Researcher: The target is a ribbon-helix-helix domain-containing protein from Pseudomonadota: MTDISSIYHPPVKRSVEIAGHKTSISLEPLFWDWLRKVAEEEGIPINALVARIDVERIGADNPPGLAGAIRQWLAARALGRHGG

The starting nanobody, numbered sequentially along its chain, is: QVQLQESGGGLVQAGGSLRLSCTTSGLTSNSAYMSWFRQAPGEEREFVGAIDVSSGFTDYADSVKGRFTISRDNAKNTFYLQMNSLKTEDTAVYYCAALVPVPGDPDEYELYWGQGTQVTVSS

The predicted pose of the binder on its target:
């Protein structure tokens, strides 16, 4: 049975530690699951992956918020557009 | 104010080694995420590697794993990028960056960049 409601869910807030500092991130469960899987594929903890994304985000011409950057980063990677 | 200055760039033959330094000033806490990026002509800036100062955890791009190593000297706030087995594809301007938590704001970070140092790997 395909349950379309399983992909639509309000964001869930979780803390991620970067540079000894806890950062709150609100992401939908689909994106939390996706982020976790990519971190596993890259062999690093989620907080290391988020830190990398945060540096890239802030260095962009028009930085989005961190949650938005994570979604964009995941999508760009899946589309083969990651890292130029 | 946090300021970063890269040094140690230059011309090196393929297969050679080079060590870049990132000297920091104004960094008053050990709570930073220090990273290296590079940009080749006509390319976008790409992640090379990083160290989370608080945990000591290091992270590297796949293209440099096993060849590049990041280390630090906490006493002098100097971070190093040891580059071994260099390839012509490693030719780029290398930048260090510091992601620093904003004091008193749990969700804010500031990002500081150095001015870059040129690394040229000749065949």
């Amino acid at each position: 049975m395909t349950d379309i409601s399983s992909i639509y869910h309000p964001p869930v807030k979780r803390s991620v530690e970067i540079a000894g500092h806890k950062t709150s991130i609100s992401l939908e469960p689909l994106f939390w699951d996706w982020l976790r899987k990519v971190a596993e594929e890259e062999g690093i903890p989620i907080n290391a992956l988020v830190a990398r994304i945060d540096v890239e985000r802030i260095g962009a011409d028009n930085p989005p918020g961190l949650a938005g950057a994570i979604r964009q980063w995941l999508a760009a990677r899946a589309l083969g557009r990651h890292g130029g | 104010q946090v300021q970063l200055q890269e040094s140690g760039g230059g011309l090196v033959q393929a297969g050679g080694s080079l060590r870049l330094s990132c000297t920091t000033s104004g960094l008053t806490s050990n709570s930073a995420y220090m990273s290296w990026f590079r940009q080749a002509p006509g390319e976008e800036r790409e992640f090379v590697g990083a160290i989370d100062v608080s945990s000591g955890f290091t992270d590297y791009a796949d293209s440099v794993k096993g060849r590049f190593t990041i280390s630090r000297d906490n006493a002098k706030n100097t971070f190093y990028l040891q580059m071994n087995s260099l390839k012509t594809e490693d030719t780029a301007v290398y930048y260090c960056a510091a992601l620093v938590p904003v004091p008193g704001d749990p969700d804010e970070y500031e990002l500081y960049w150095g001015q870059g140092t040129q690394v040229t790997v000749s065949s």

Modeller: Every structure here, and every gain, loss or lack of change in binding, is computed rather than measured.

Researcher: What does Y109R in the binder's CDR3 do?

Modeller: Predicted affinity increases, making this design the current lead. Tyr109 lay against the target's Ile18, His21 and Thr23 and hydrogen-bonded to each. Arg109 keeps the Ile18 contact and forms a salt bridge with target Asp54, which probably outweighs the nearby positive charge of target Arg57. Elsewhere, binder Pro106 switches its backbone hydrogen bond from His21 to Thr23, binder Asp107 also bonds to Thr23, and binder Lys65 bonds to the backbone of target Glu42.

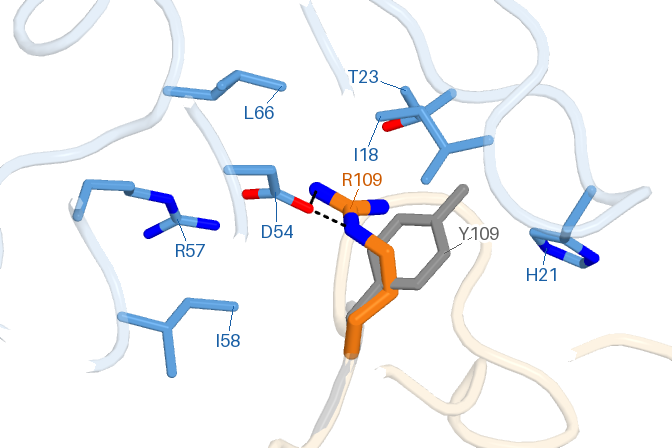
Y109R, with the old side chain gray, the new one orange and target residues blue, including Ile18, Asp54 and Arg57. In every panel, a dashed line is a polar contact in that particular model; the text goes by what most predictions agree on, which may be fewer bonds.

Researcher: With Arg109 in place, what about S31D in CDR1?

Modeller: Predicted binding is about the same, so Ser31 stays. Serine only grazes target Ala19, whereas aspartate rests against target His21 and hydrogen-bonds to it. Lost contacts with target Ile44 and Glu42 may offset that gain.

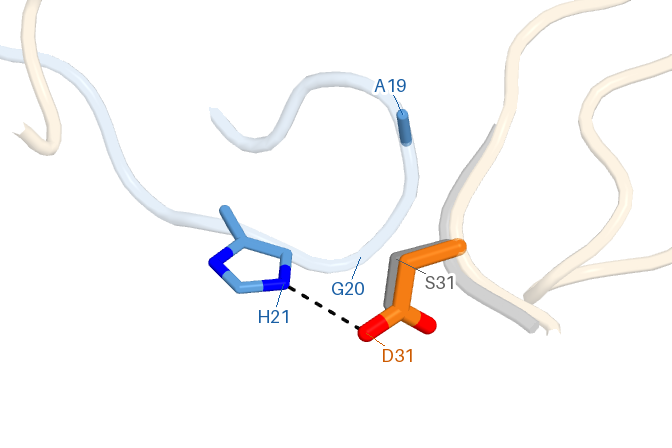
S31D beside target Ala19, Gly20 and His21.

Researcher: And D59S in CDR2?

Modeller: The modelled interaction holds steady, and the lead keeps Asp59. Serine gives up a salt bridge with target Arg52 and most of the contact with target Ile44, while binder Asp52 and Ser54 lose their hydrogen bonds to the target backbone. The contacts don't explain why this costs so little.

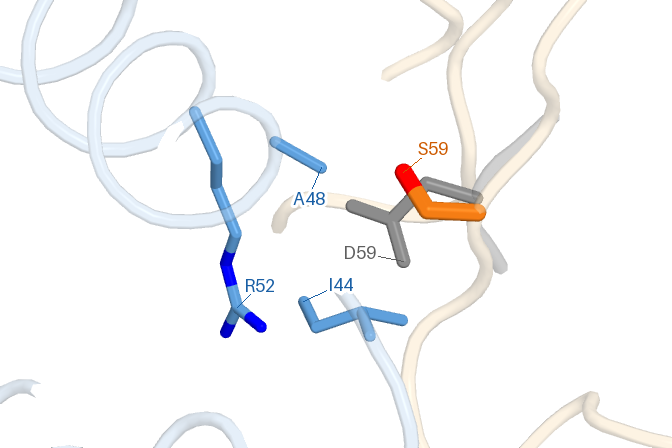
D59S with target Ile44, Ala48 and Arg52.

Researcher: How does D59G/P101R, spanning CDR2 and CDR3, fare?

Modeller: Predicted binding is weaker. Gly59 has no stable contact with the target, and Arg101 touches target His21 but loses proline's contact with Ala19. Hydrogen bonds to target Ala19, Gly20 and Thr23 also disappear. Replacing a rigid proline and adding a flexible glycine may loosen the loops, but neither substitution can be singled out.

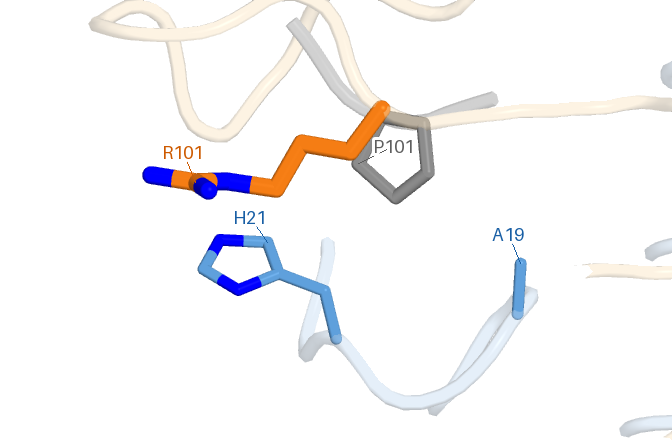
P101R near target Ala19 and His21.

Researcher: What happens with P106S/R109Y, both in CDR3?

Modeller: Predicted affinity decreases. Tyr109 recovers its original contacts at the expense of the salt bridge with target Asp54. The backbone at binder position 106 bonds to target His21 instead of Thr23, and binder Asp107 loses its Thr23 bond. This largely undoes the first design, so the tyrosine is a plausible cause, though Ser106 may contribute.

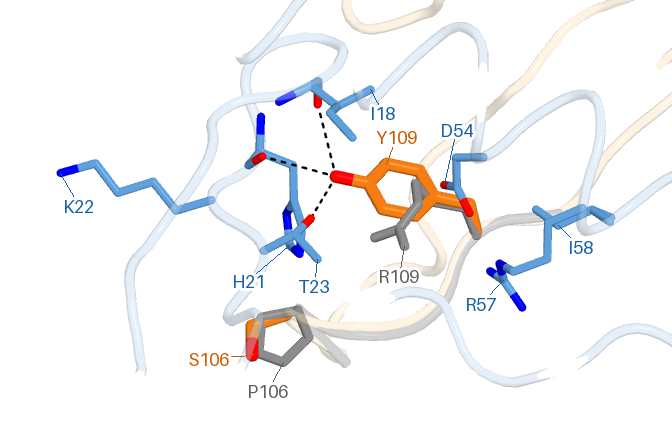
P106S/R109Y among target Ile18, His21, Thr23 and Asp54.

Researcher: What about S31N in CDR1?

Modeller: There is no appreciable change in predicted affinity, and Ser31 is retained. Like serine, asparagine only skims the target, here along Ala19, Gly20 and His21, so it seems to add little.

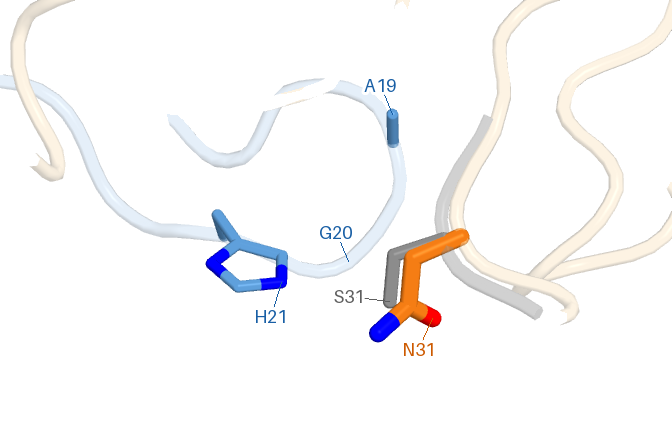
S31N alongside target Ala19, Gly20 and His21.

Researcher: And D52L in CDR2?

Modeller: The modelled interaction gets much weaker. Binder Asp52 hydrogen-bonds to the backbone of target Ala19, which a leucine side chain cannot do. That bond also vanishes harmlessly with D59S, so a bulky hydrophobic group in this polar spot may be the larger problem. The variant has no reliable placement on the target, leaving its contacts unknown.

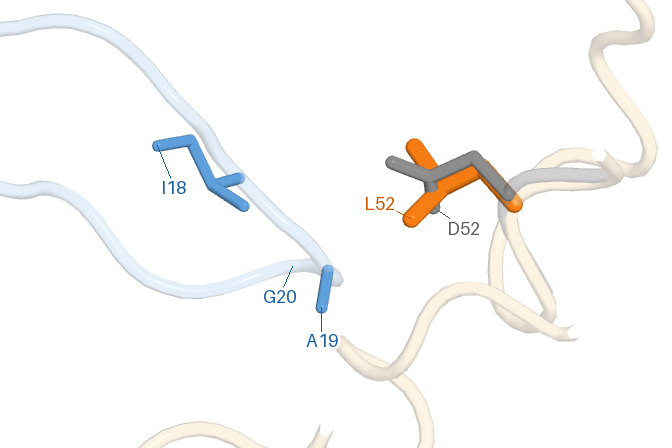
D52L overlaid on the earlier design's pose, near target Ile18, Ala19 and Gly20.

Researcher: What does R109V do in CDR3?

Modeller: Predicted affinity decreases sharply, and the binding geometry becomes uncertain. Arg109 touches target Ile18 and pairs with Asp54, and valine presumably lacks both the reach and the charge to replace it.

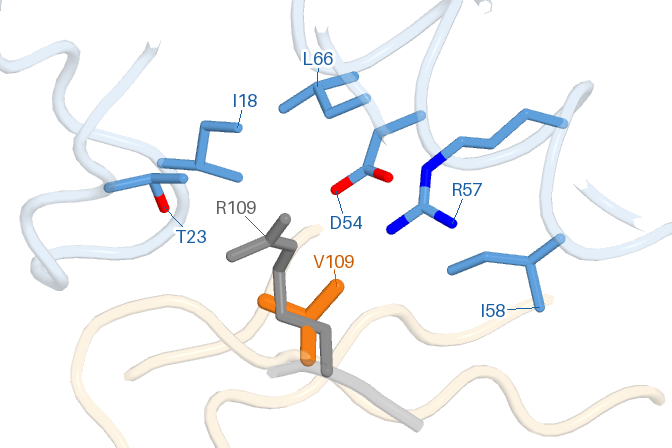
R109V with target Ile18, Thr23, Asp54 and Arg57.

Researcher: How about Y33K in CDR1?

Modeller: Predicted binding is far weaker, with no trustworthy arrangement of the complex. Tyr33 lies against Ala51 and Val55 on a target helix. That nonpolar patch probably suits a broad aromatic ring better than a flexible, charged lysine.

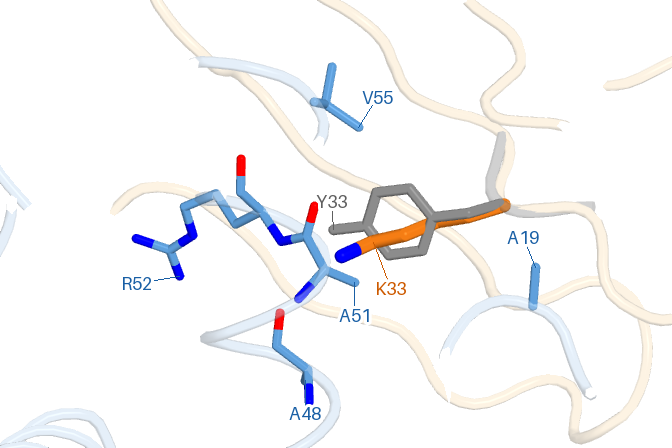
Y33K superimposed on the earlier design's pose, by target Ala51, Arg52 and Val55.

Researcher: And D59A/L99K, in CDR2 and CDR3?

Modeller: The modelled interaction gets far weaker, and the new contacts cannot be assigned. Asp59 paired with target Arg52, while Leu99 sat against target Asp54 and Val55. Since serine is tolerated at 59, a charged lysine beside Val55 is the likelier problem, but this design doesn't separate the substitutions.

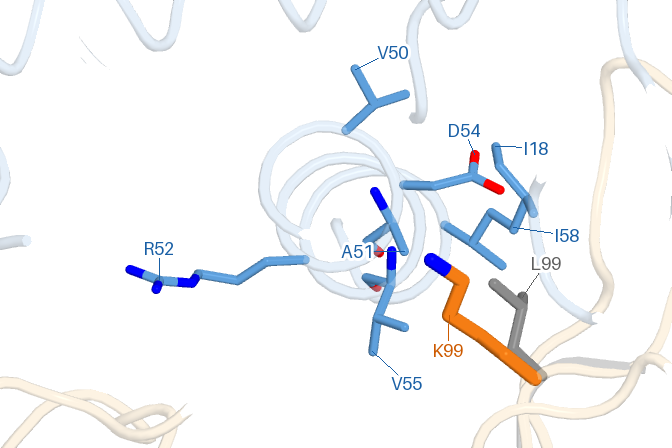
L99K laid onto the earlier design's pose, near target Asp54, Val55 and Ile58.

Researcher: What comes of S31D/L99V, in CDR1 and CDR3?

Modeller: Predicted binding is stronger, and both substitutions join Arg109 in the current lead. Asp31 rests against target His21, where serine only brushed Ala19. The smaller Val99 keeps target Val55 but no longer touches Asp54. Binder Asp59 and Leu111 lose contact with target Ile44 and Val55, respectively. S31D alone was neutral, which suggests that Val99 helps, either by itself or together with Asp31.

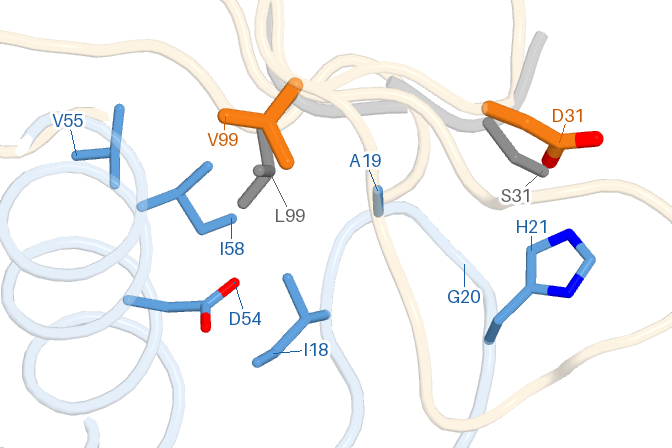
S31D/L99V with target His21, Asp54 and Val55.

Researcher: On that lead, what does R109L in CDR3 do?

Modeller: It brings a large decrease in predicted affinity, with no dependable pose. Here Arg109 touches target Ile18 and Thr23 and bridges to Asp54. Leucine and valine both fare badly, while hydrogen-bonding tyrosine costs less, so this site seems to need polar bonding as well as bulk.

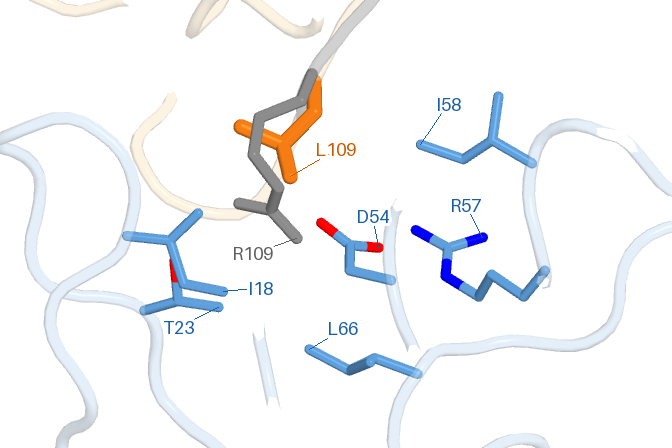
R109L amid target Ile18, Thr23, Asp54 and Arg57.

Researcher: What about F57K in CDR2?

Modeller: Predicted binding is much weaker, and the nanobody cannot be placed with confidence. Phe57 leans on target Pro45, whose nonpolar ring is probably a poor partner for a charged side chain.

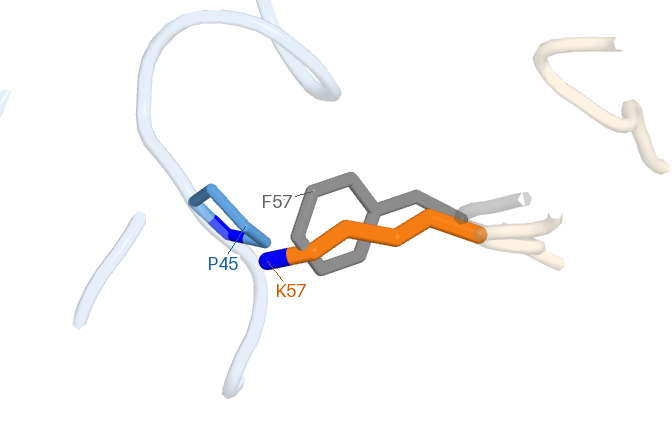
F57K mapped onto the earlier design's pose beside target Pro45.

Researcher: And F57I at the same position?

Modeller: The modelled interaction gets stronger, so Ile57 enters the current lead. It contacts target Pro45 just as phenylalanine did. A compact, branched hydrophobic group may fit more comfortably, though the contacts alone don't account for the gain.

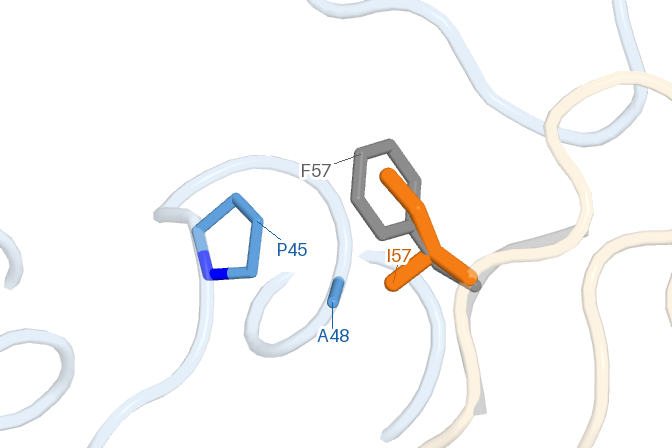
F57I next to target Pro45 and Ala48.

Researcher: How does D31T in CDR1 turn out?

Modeller: Predicted affinity decreases greatly. In the current lead, Asp31 both touches and hydrogen-bonds to target His21, and threonine keeps the contact without the bond. That loss may matter, but serine, asparagine and aspartate were interchangeable earlier. The effect could therefore depend on the surrounding substitutions, or on threonine's branched shape.

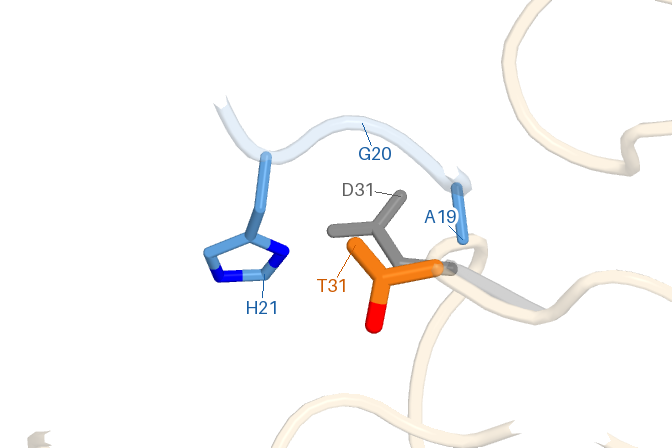
D31T by target Ala19, Gly20 and His21.

Researcher: And P106T in CDR3?

Modeller: Predicted binding is essentially unchanged, and Pro106 stays. In this background both residues make only glancing contact with target Lys22 and Thr23, which may explain the tolerance.

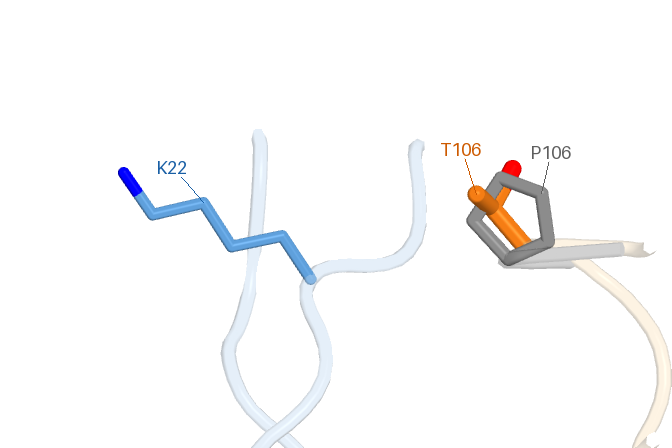
P106T near target Lys22.

Researcher: Which design is best overall?

Modeller: The one carrying S31D/F57I/L99V/Y109R. Its predicted binding is far stronger than the starting nanobody's, and its interface is modelled with confidence. Its sequence is: QVQLQESGGGLVQAGGSLRLSCTTSGLTSNDAYMSWFRQAPGEEREFVGAIDVSSGITDYADSVKGRFTISRDNAKNTFYLQMNSLKTEDTAVYYCAAVVPVPGDPDERELYWGQGTQVTVSS

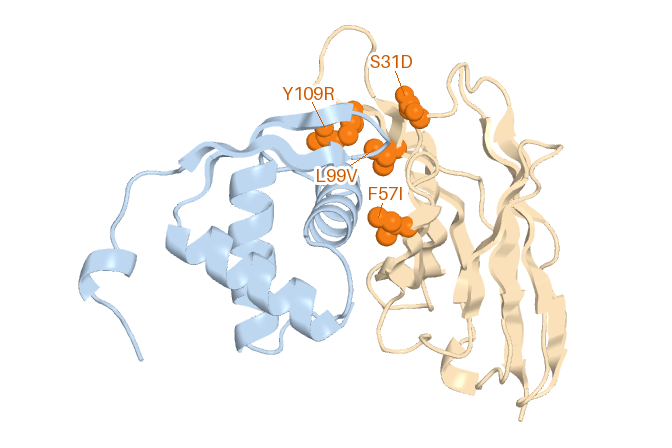
The whole final complex, with the target pale blue, the binder pale orange and the S31D/F57I/L99V/Y109R side chains as orange spheres.

Researcher: What does this target want from a binder?

Modeller: The predictions favor nonpolar cover for the target helix around Val55, supplied by binder Tyr33, Phe37 and Val99. Binder Phe47 and Leu111 extend that cover to target Arg52 and Ile58, although they and Phe37 are never varied. Against target Pro45, binder position 57 does best with a hydrophobic side chain, isoleucine ahead of phenylalanine.

They also favor particular polar partners: binder Arg109 reaching target Asp54 and Thr23, binder Asp52 at the backbone of target Ala19 and, in the final background, binder Asp31 at target His21. Binder positions 59 and 106 look more forgiving, accepting serine and threonine respectively.

The predictions argue against valine or leucine at 109, leucine at 52, threonine at 31, and lysine at the nonpolar contacts made by 33, 57 and probably 99.